Refining a nanobody against an actinomycete cyclase/dehydrase

The starting nanobody reaches its CDR3 loop between the helices and strands of an actinomycete cyclase/dehydrase, while CDR1 and CDR2 rest against a helix.

Target: MADRTESSIDIAAAPGSVLDVIADFEAYPQWAAEMKRATILSEDGDGWADEVEFQLDAGVIKDTYTLRYDWDVDEDGTGVVSWHLVQASMLKALDGSYALVAAGGGTRVTYKLLVDVKVPMLGMLKRKAEKAIVDTALKELKKRVEG

Starting design: QVQLVESGGGSVQAGGSLRLSCAASGNISRVKFLGWFRQAPGKEREGVAALDKDDGDTYYADSVKGRFTVSLDNAKNTVYLQMNSLKPEDTALYYCAAIFPYYSGGPDGPVFKVYWGQGTQVTVSA

Computed backbone of the complex, before any changes:
């Protein structure tokens, strides 16, 4: 059974502030290294991003891919943001979620990620390092929000 | 920055052996994997073998399993590729690669950052 890699972090900010950073896709190149561009392709009826195109350039992995988002969130910013892969050249799967709950005056963010790549060697290496990658992602989000 | 210097390429007959070396230097503390990729003329670069720098686990492309062995001399920060039972289809430019997990932030998922050497040619004649 292939399970998603999961980790959590506590961020010293209200859930709405955390969610605002997650949803500000076009700002990702400012804090997410190797992200060249993030472009909102479409929005749902409430103005949330529906499909977002990402351009990554990380040496061996250069991909333009599109994610479709599902925003199951409350007005205070708690809830679940999830996505799945629509299109990519080097990725087979890129599904994940952020779950945001209020905790101790801030937010606990739980990140779940399932990723697969078309290059088998890189896929095996990625799975080996997946926990460290997820932990690093949460630390970068925390830094962006709190900083 | 990470610097990678390959050596050991050359020409051999099919069935022969070669040993490639790659000395890694610079900011290598965050490097997770050291490995070898190759690119034959007109083809895309493909992974050949890799070694996890932290625990020594090794990974191989199916096409080289049982014939190639990757190893690391930690004291010299030098990764080796022992290539045995070489075939003409192993002919390629071989690149050393230093790979570390590199996250781009947000919900877009994980990526790797890869530093490359200049490559060393391996030619296997029938």
């Amino acid at each position: 059974m292939a399970d998603r890699t999961e980790s959590s972090i506590d961020i010293a900010a209200a859930p709405g502030s955390v969610l605002d950073v997650i949803a500000d896709f076009e700002a990702y190149p400012q804090w997410a290294a190797e992200m060249k561009r993030a472009t909102i392709l479409s929005e749902d009826g409430d103005g949330w991003a529906d499909e977002v195109e990402f351009q990554l350039d990380a040496g061996v992995i250069k991909d333009t891919y599109t994610l479709r988002y599902d925003w199951d969130v409350d007005e205070d910013g708690t809830g679940v943001v999830s996505w799945h892969l629509v299109q990519a050249s080097m990725l087979k799967a890129l599904d994940g979620s952020y779950a945001l709950v209020a905790a101790g005056g801030g937010t606990r963010v739980t990140y779940k990620l399932l990723v697969d790549v078309k290059v088998p060697m890189l896929g095996m290496l990625k799975r080996k390092a997946e926990k460290a990658i997820v932990d690093t992602a949460l630390k970068e989000l925390k830094k962006r929000v709190e900083g | 920055q990470v610097q990678l210097v390959e050596s050991g390429g050359g020409s051999v007959q099919a069935g022969g052996s070669l040993r490639l070396s790659c000395a890694a230097s610079g900011n290598i503390s965050r490097v997770k994997f050291l490995g070898w990729f190759r690119q034959a003329p007109g083809k895309e670069r493909e992974g050949v073998a890799a070694l996890d720098k932290d625990d020594g686990d090794t990974y191989y492309a199916d096409s080289v399993k049982g014939r190639f062995t990757v190893s690391l001399d930690n004291a010299k920060n030098t990764v080796y590729l022992q290539m045995n039972s070489l075939k003409p289809e192993d002919t390629a430019l071989y690149y050393c690669a230093a790979i570390f997990p590199y996250y781009s932030g947000g919900p877009d998922g994980p990526v790797f950052k890869v530093y490359w050497g200049q490559g060393t040619q391996v030619t296997v004649s029938a």

Every structure and outcome here comes from computer prediction rather than measurement. Numbering is sequential along each chain, not by antibody convention. Replaced residues belong to the binder, and the partners they contact belong to the target. Each round is compared with the working design, the best so far.

1. Problem: D52 in CDR2 forms a salt bridge with target K128. What does D52L do? Solution: It is predicted to bind worse, with no reliable pose. Leucine probably suffers because it cannot pair with lysine's positive charge.

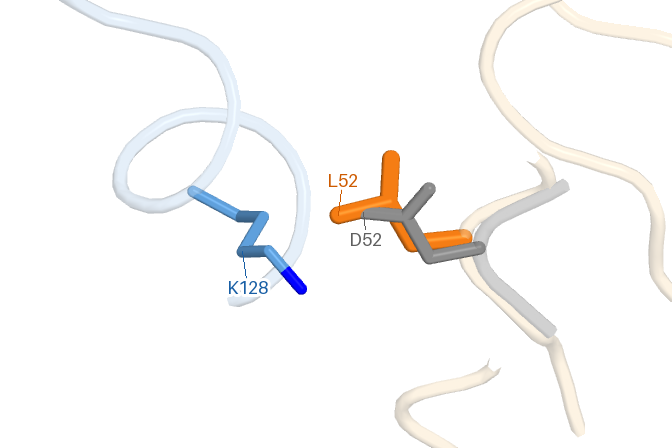
D52L, overlaid on the earlier pose, beside target K128 (old side chain gray, new orange, target blue). Dashes in these pictures mark polar contacts in a single prediction; the text goes by what most predictions agree on, which may be fewer bonds.

2. Problem: F33 in CDR1 lies against target L125, K128 and A129, while D52, D55 and D57 all pair with K128. How do F33L, D52V, D55N and D57L fare together? Solution: Computed binding goes down and the pose becomes uncertain. Neutralizing the acidic cluster is a plausible cause, though F33L may contribute.

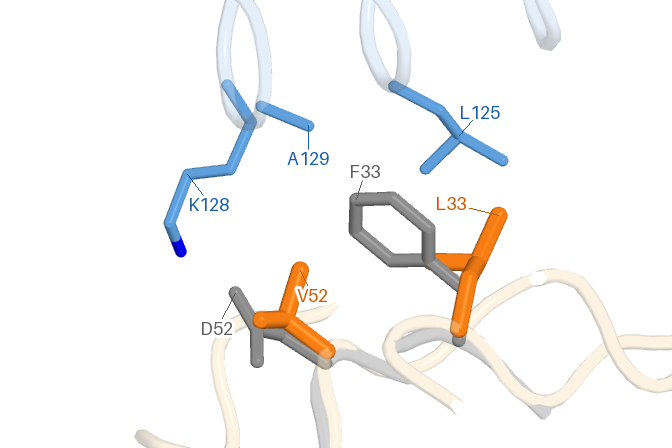
F33L and D52V, overlaid on the earlier pose, near target L125, K128 and A129.

3. Problem: Y59 in CDR2 touches target M124 and L125 and hydrogen-bonds to K128. In CDR3, G109 grazes L94, Y111 and L113, and P110 contacts L113, V115 and I133. What follows from Y59I, G109L and P110Y? Solution: The set is predicted to be tolerated, ranking about level, and is not kept. I59 retains only M124, L109 brushes M35 and Y65, and Y110 meets E130 and I133. Gains and losses may cancel.

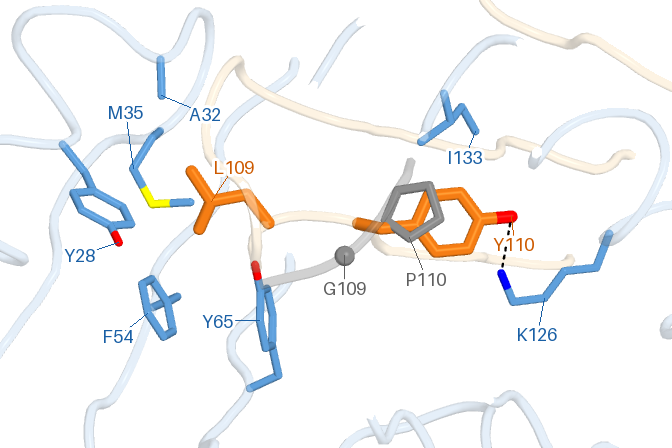
P110Y and G109L with target residues including M35, Y65 and I133.

4. Problem: In CDR3, Y102 touches target A33 and E34, and S104 touches A32 and M35. P107 nestles among I22, F25, Y28, Y69, W83 and Y98, and D108 hydrogen-bonds to Y65. What about Y102H, S104W, P107M and D108K? Solution: This variant ranks lower and cannot be placed confidently. Larger side chains may crowd the aromatic pocket, but no single replacement can be blamed.

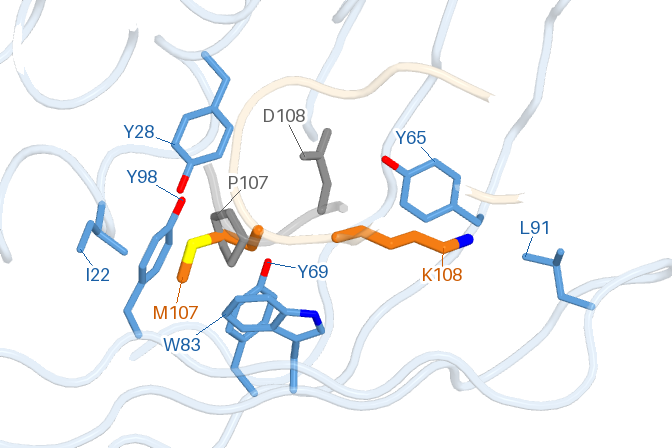
P107M and D108K with target residues including Y28, Y65 and W83.

5. Problem: P110 rests against target L113, V115 and I133. What happens with P110G? Solution: It is predicted to be advantageous and enters the working design. G110 only skims K126 and I133, while binder P107 gains F54 and L67 and loses Y98. Glycine's flexibility may let the loop settle differently.

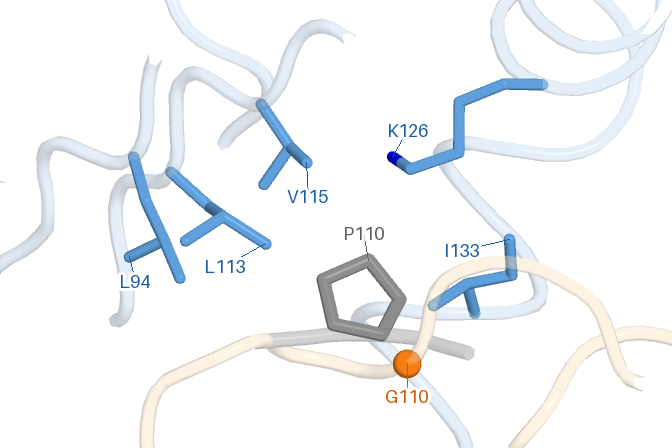
P110G with target L94, L113, V115, K126 and I133.

6. Problem: P107 now contacts target Y28, F54, L67 and W83, and D108 bonds to Y65. G110 has little contact, and K113, also in CDR3, forms a salt bridge with E34. How do P107L, D108Y, G110W and K113L perform? Solution: They are predicted to be severely damaging, leaving no dependable pose. Three enlarged side chains close together may exceed the available room.

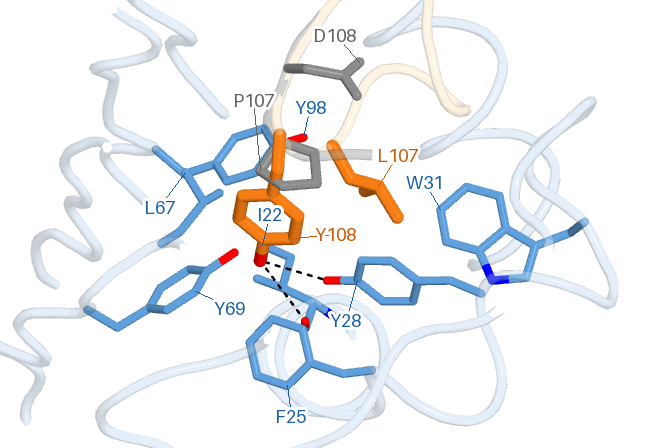
D108Y and P107L with target residues including Y28, L67 and Y69.

7. Problem: S104 lightly touches target loop residues A32, A33 and M35. What is the effect of S104F? Solution: Computed binding drops, and the binder's placement is unclear. Light contact need not mean spare space, and the ring may simply not fit.

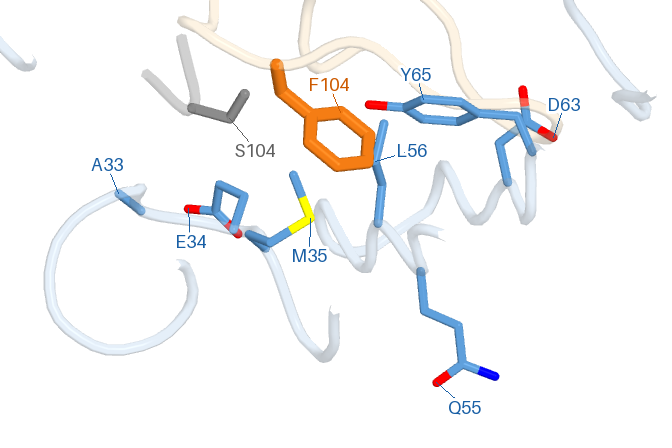
S104F, overlaid on the earlier pose, near target residues including A33, E34 and M35.

8. Problem: F33 and CDR3's Y103 lie along a target helix, the first at L125, K128 and A129, the second at T136, A137 and E140. G110 skims K126 and I133. Where do F33I, Y103L and G110Y lead? Solution: The design ranks far lower, without a trustworthy pose. Losing two aromatic faces could matter, as could losing glycine's flexibility.

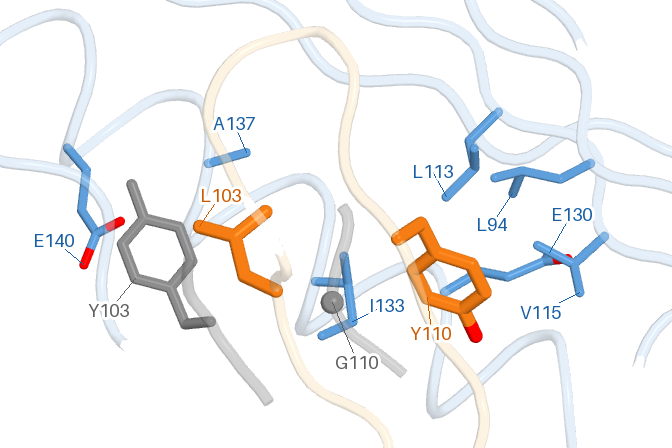
Y103L and G110Y with target residues including I133, A137 and E140.

9. Problem: D108 hydrogen-bonds to target Y65 and touches L94. What does D108G alone do? Solution: It is predicted to be harmful, and no clear pose emerges. In this version of the loop, the aspartate may help hold CDR3 against the strands.

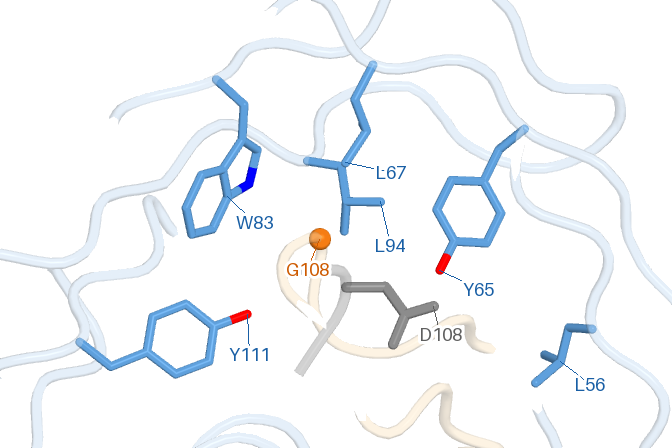
D108G with target residues including Y65 and L94.

10. Problem: Y103 lies on the target helix, S104 grazes the A32 loop, P107 sits by Y28 and W83, and D108 bonds to Y65. How do Y103I, S104A, P107K and D108Q fare? Solution: They are predicted to bind far worse, with the pose unresolved. Burying lysine among hydrophobic residues is one possible cost, but it is not tested separately.

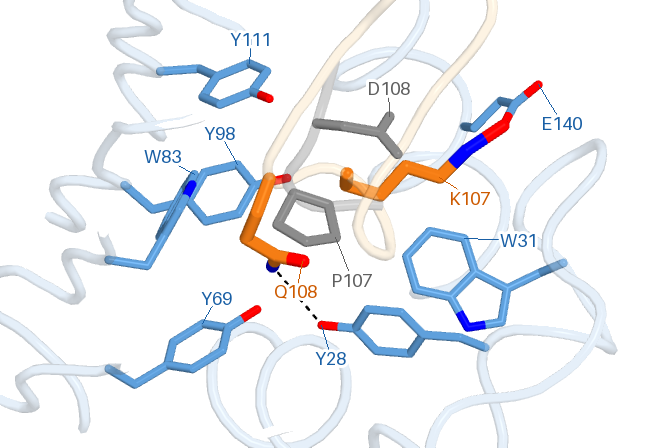
P107K and D108Q with target residues including Y28, W83 and Y98.

11. Problem: G105 in CDR3 makes glancing contact with target W31, A32, Y98, A137 and E140. What does G105P bring? Solution: It ranks lower and yields no convincing pose. Proline restricts the backbone, perhaps in a way that the current neighboring residues cannot accommodate.

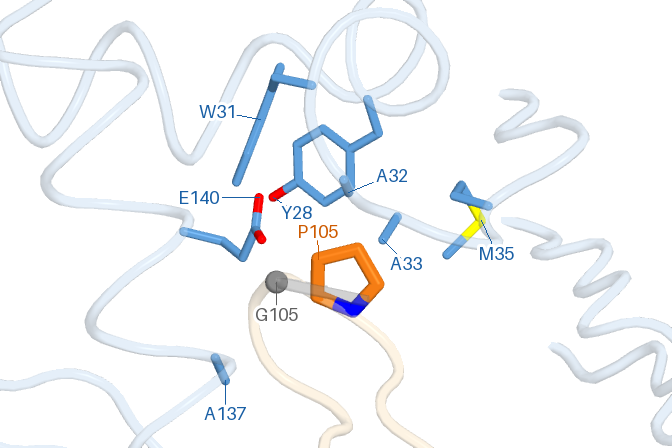
G105P with target residues including Y28, W31, A32 and M35.

12. Problem: G105, G106 and G110 touch the target only lightly, near W31, Y28 and I133 respectively. F112, further along CDR3, contacts L122, L125, K126 and A129. What comes of G105L, G106S, G110Q and F112L? Solution: Computed binding falls steeply, and the pose is indeterminate. Removing three glycines at once may prevent the turns the loop needs.

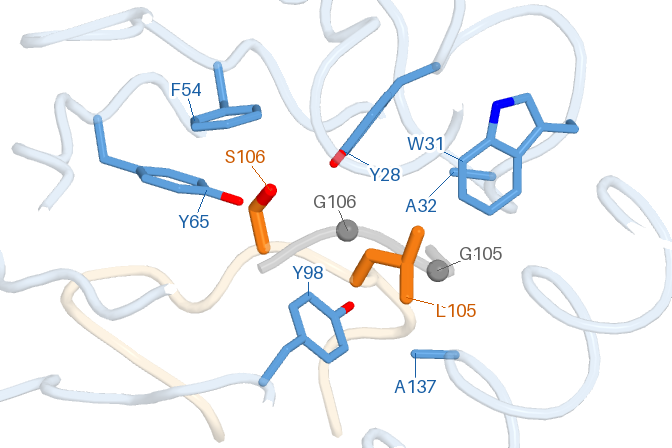
G105L and G106S with target residues including Y28, W31 and Y98.

13. Problem: P101 in CDR3 touches target I133, D108 bonds to Y65, and K113 pairs with E34. What about P101L, D108G and K113Q? Solution: The set is predicted to be helpful and joins the working design. The pose shifts: L101 covers A129 and I133, G108 bonds to Y65 through its backbone, and Q113 meets I61 and M90 and hydrogen-bonds to D63. Binder R30 takes over the E34 salt bridge. Since D108G alone ranked lower, its effect apparently depends on its companions.

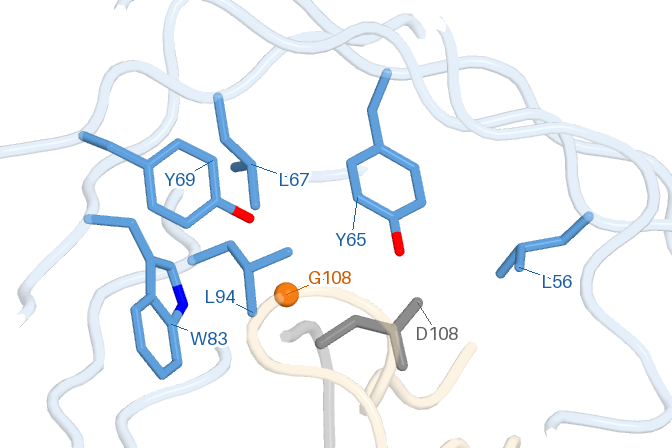
D108G with target residues including L56, Y65 and L67.

14. Problem: G105 now makes backbone hydrogen bonds to target Y98 and E140, and P107 contacts I22, Y28, W83 and Y98. V111 touches Y65 and L94, while F112 lies among V115, V117, M121, K126, A129 and I133. How do G105P, P107G, V111S and F112I fare? Solution: They are predicted to bind better and are carried forward. P105 sits against Y28, W31, A32 and M35, and the G107 backbone bonds to target Y98 and Y111. Binder G110, S111 and I112 all hydrogen-bond to target D116, with I112 retaining much of the hydrophobic patch. Glycines at 107 and 108 may now accommodate P105, though no replacement earns individual credit.

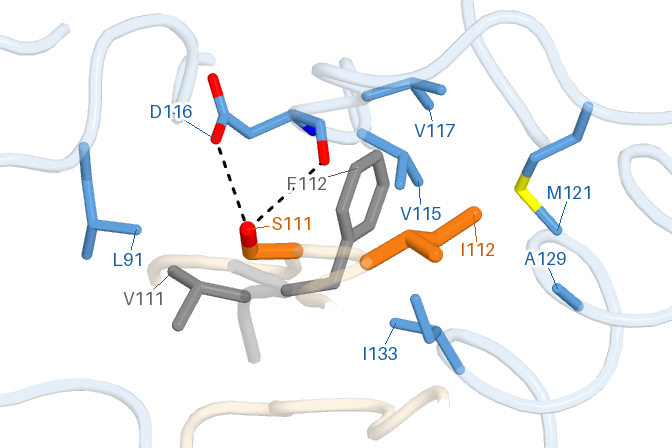
F112I and V111S with target residues including V115, D116 and V117.

15. Problem: Y103 contacts target T136 and A137, and G110 pairs with the D116 backbone. Q113 touches I61, and V114 in CDR3 touches V119. What results from Y103A, G110P, Q113E and V114I? Solution: The variant ranks much lower. A103, E113 and I114 keep those partners, but P110 meets L56, I61 and L91 instead. Binder S111 loses its bonds to D116, and Y102 its bond to Y65. Proline lacks a backbone NH and may disrupt the D116 pairing, although the other replacements could share the blame.

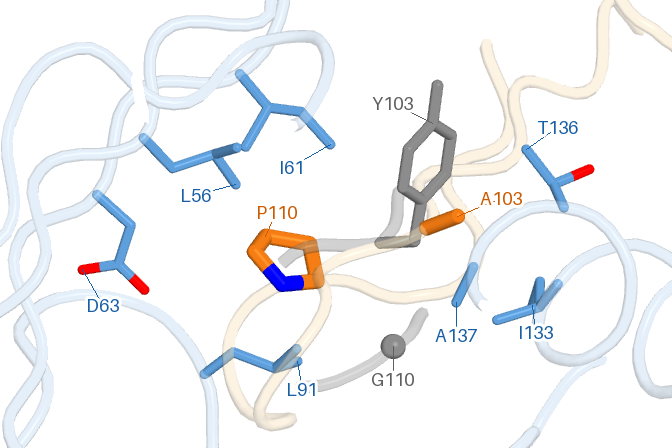
G110P and Y103A, with the old binder overlaid on the new pose, near target residues including L56, I61 and T136.

The best design comes from round 14. It carries P101L, G105P, P107G, D108G, P110G, V111S, F112I and K113Q, and is predicted to bind far better than the start, with a confidently modelled interface.

Final design: QVQLVESGGGSVQAGGSLRLSCAASGNISRVKFLGWFRQAPGKEREGVAALDKDDGDTYYADSVKGRFTVSLDNAKNTVYLQMNSLKPEDTALYYCAAIFLYYSPGGGGGSIQVYWGQGTQVTVSA

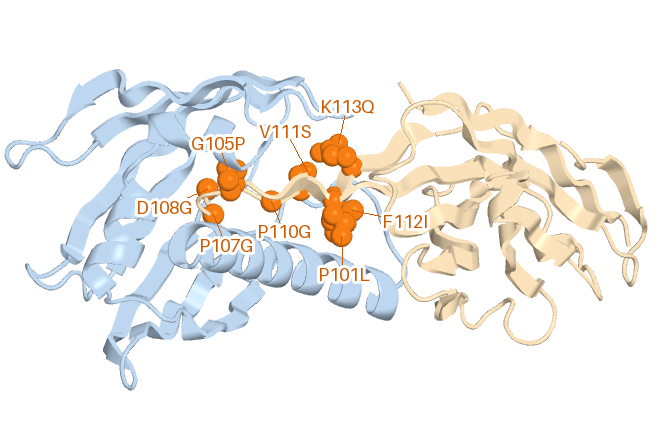
The final complex, with the target pale blue, the binder pale orange and side chains differing from the start as orange spheres.

What does this target want? Along its helix, the predictions favor acidic binder residues at 52, 55 and 57 around K128, flanked by aromatic F33 and Y59, with hydrophobic L101 and Y103 further along. Among the target's strands, they favor a compact CDR3 tip, with proline at 105 accompanied by glycines at 107 and 108. At target D116, they favor glycine at 110 and a small hydrogen-bonding residue at 111, followed by a hydrophobic side chain at 112.

The predictions discourage neutralizing the acidic cluster, adding bulk or positive charge across 104 to 108, and placing proline at 110. Neighboring loop positions are best judged together, since replacements that rank lower alone can belong to a higher-ranking combination.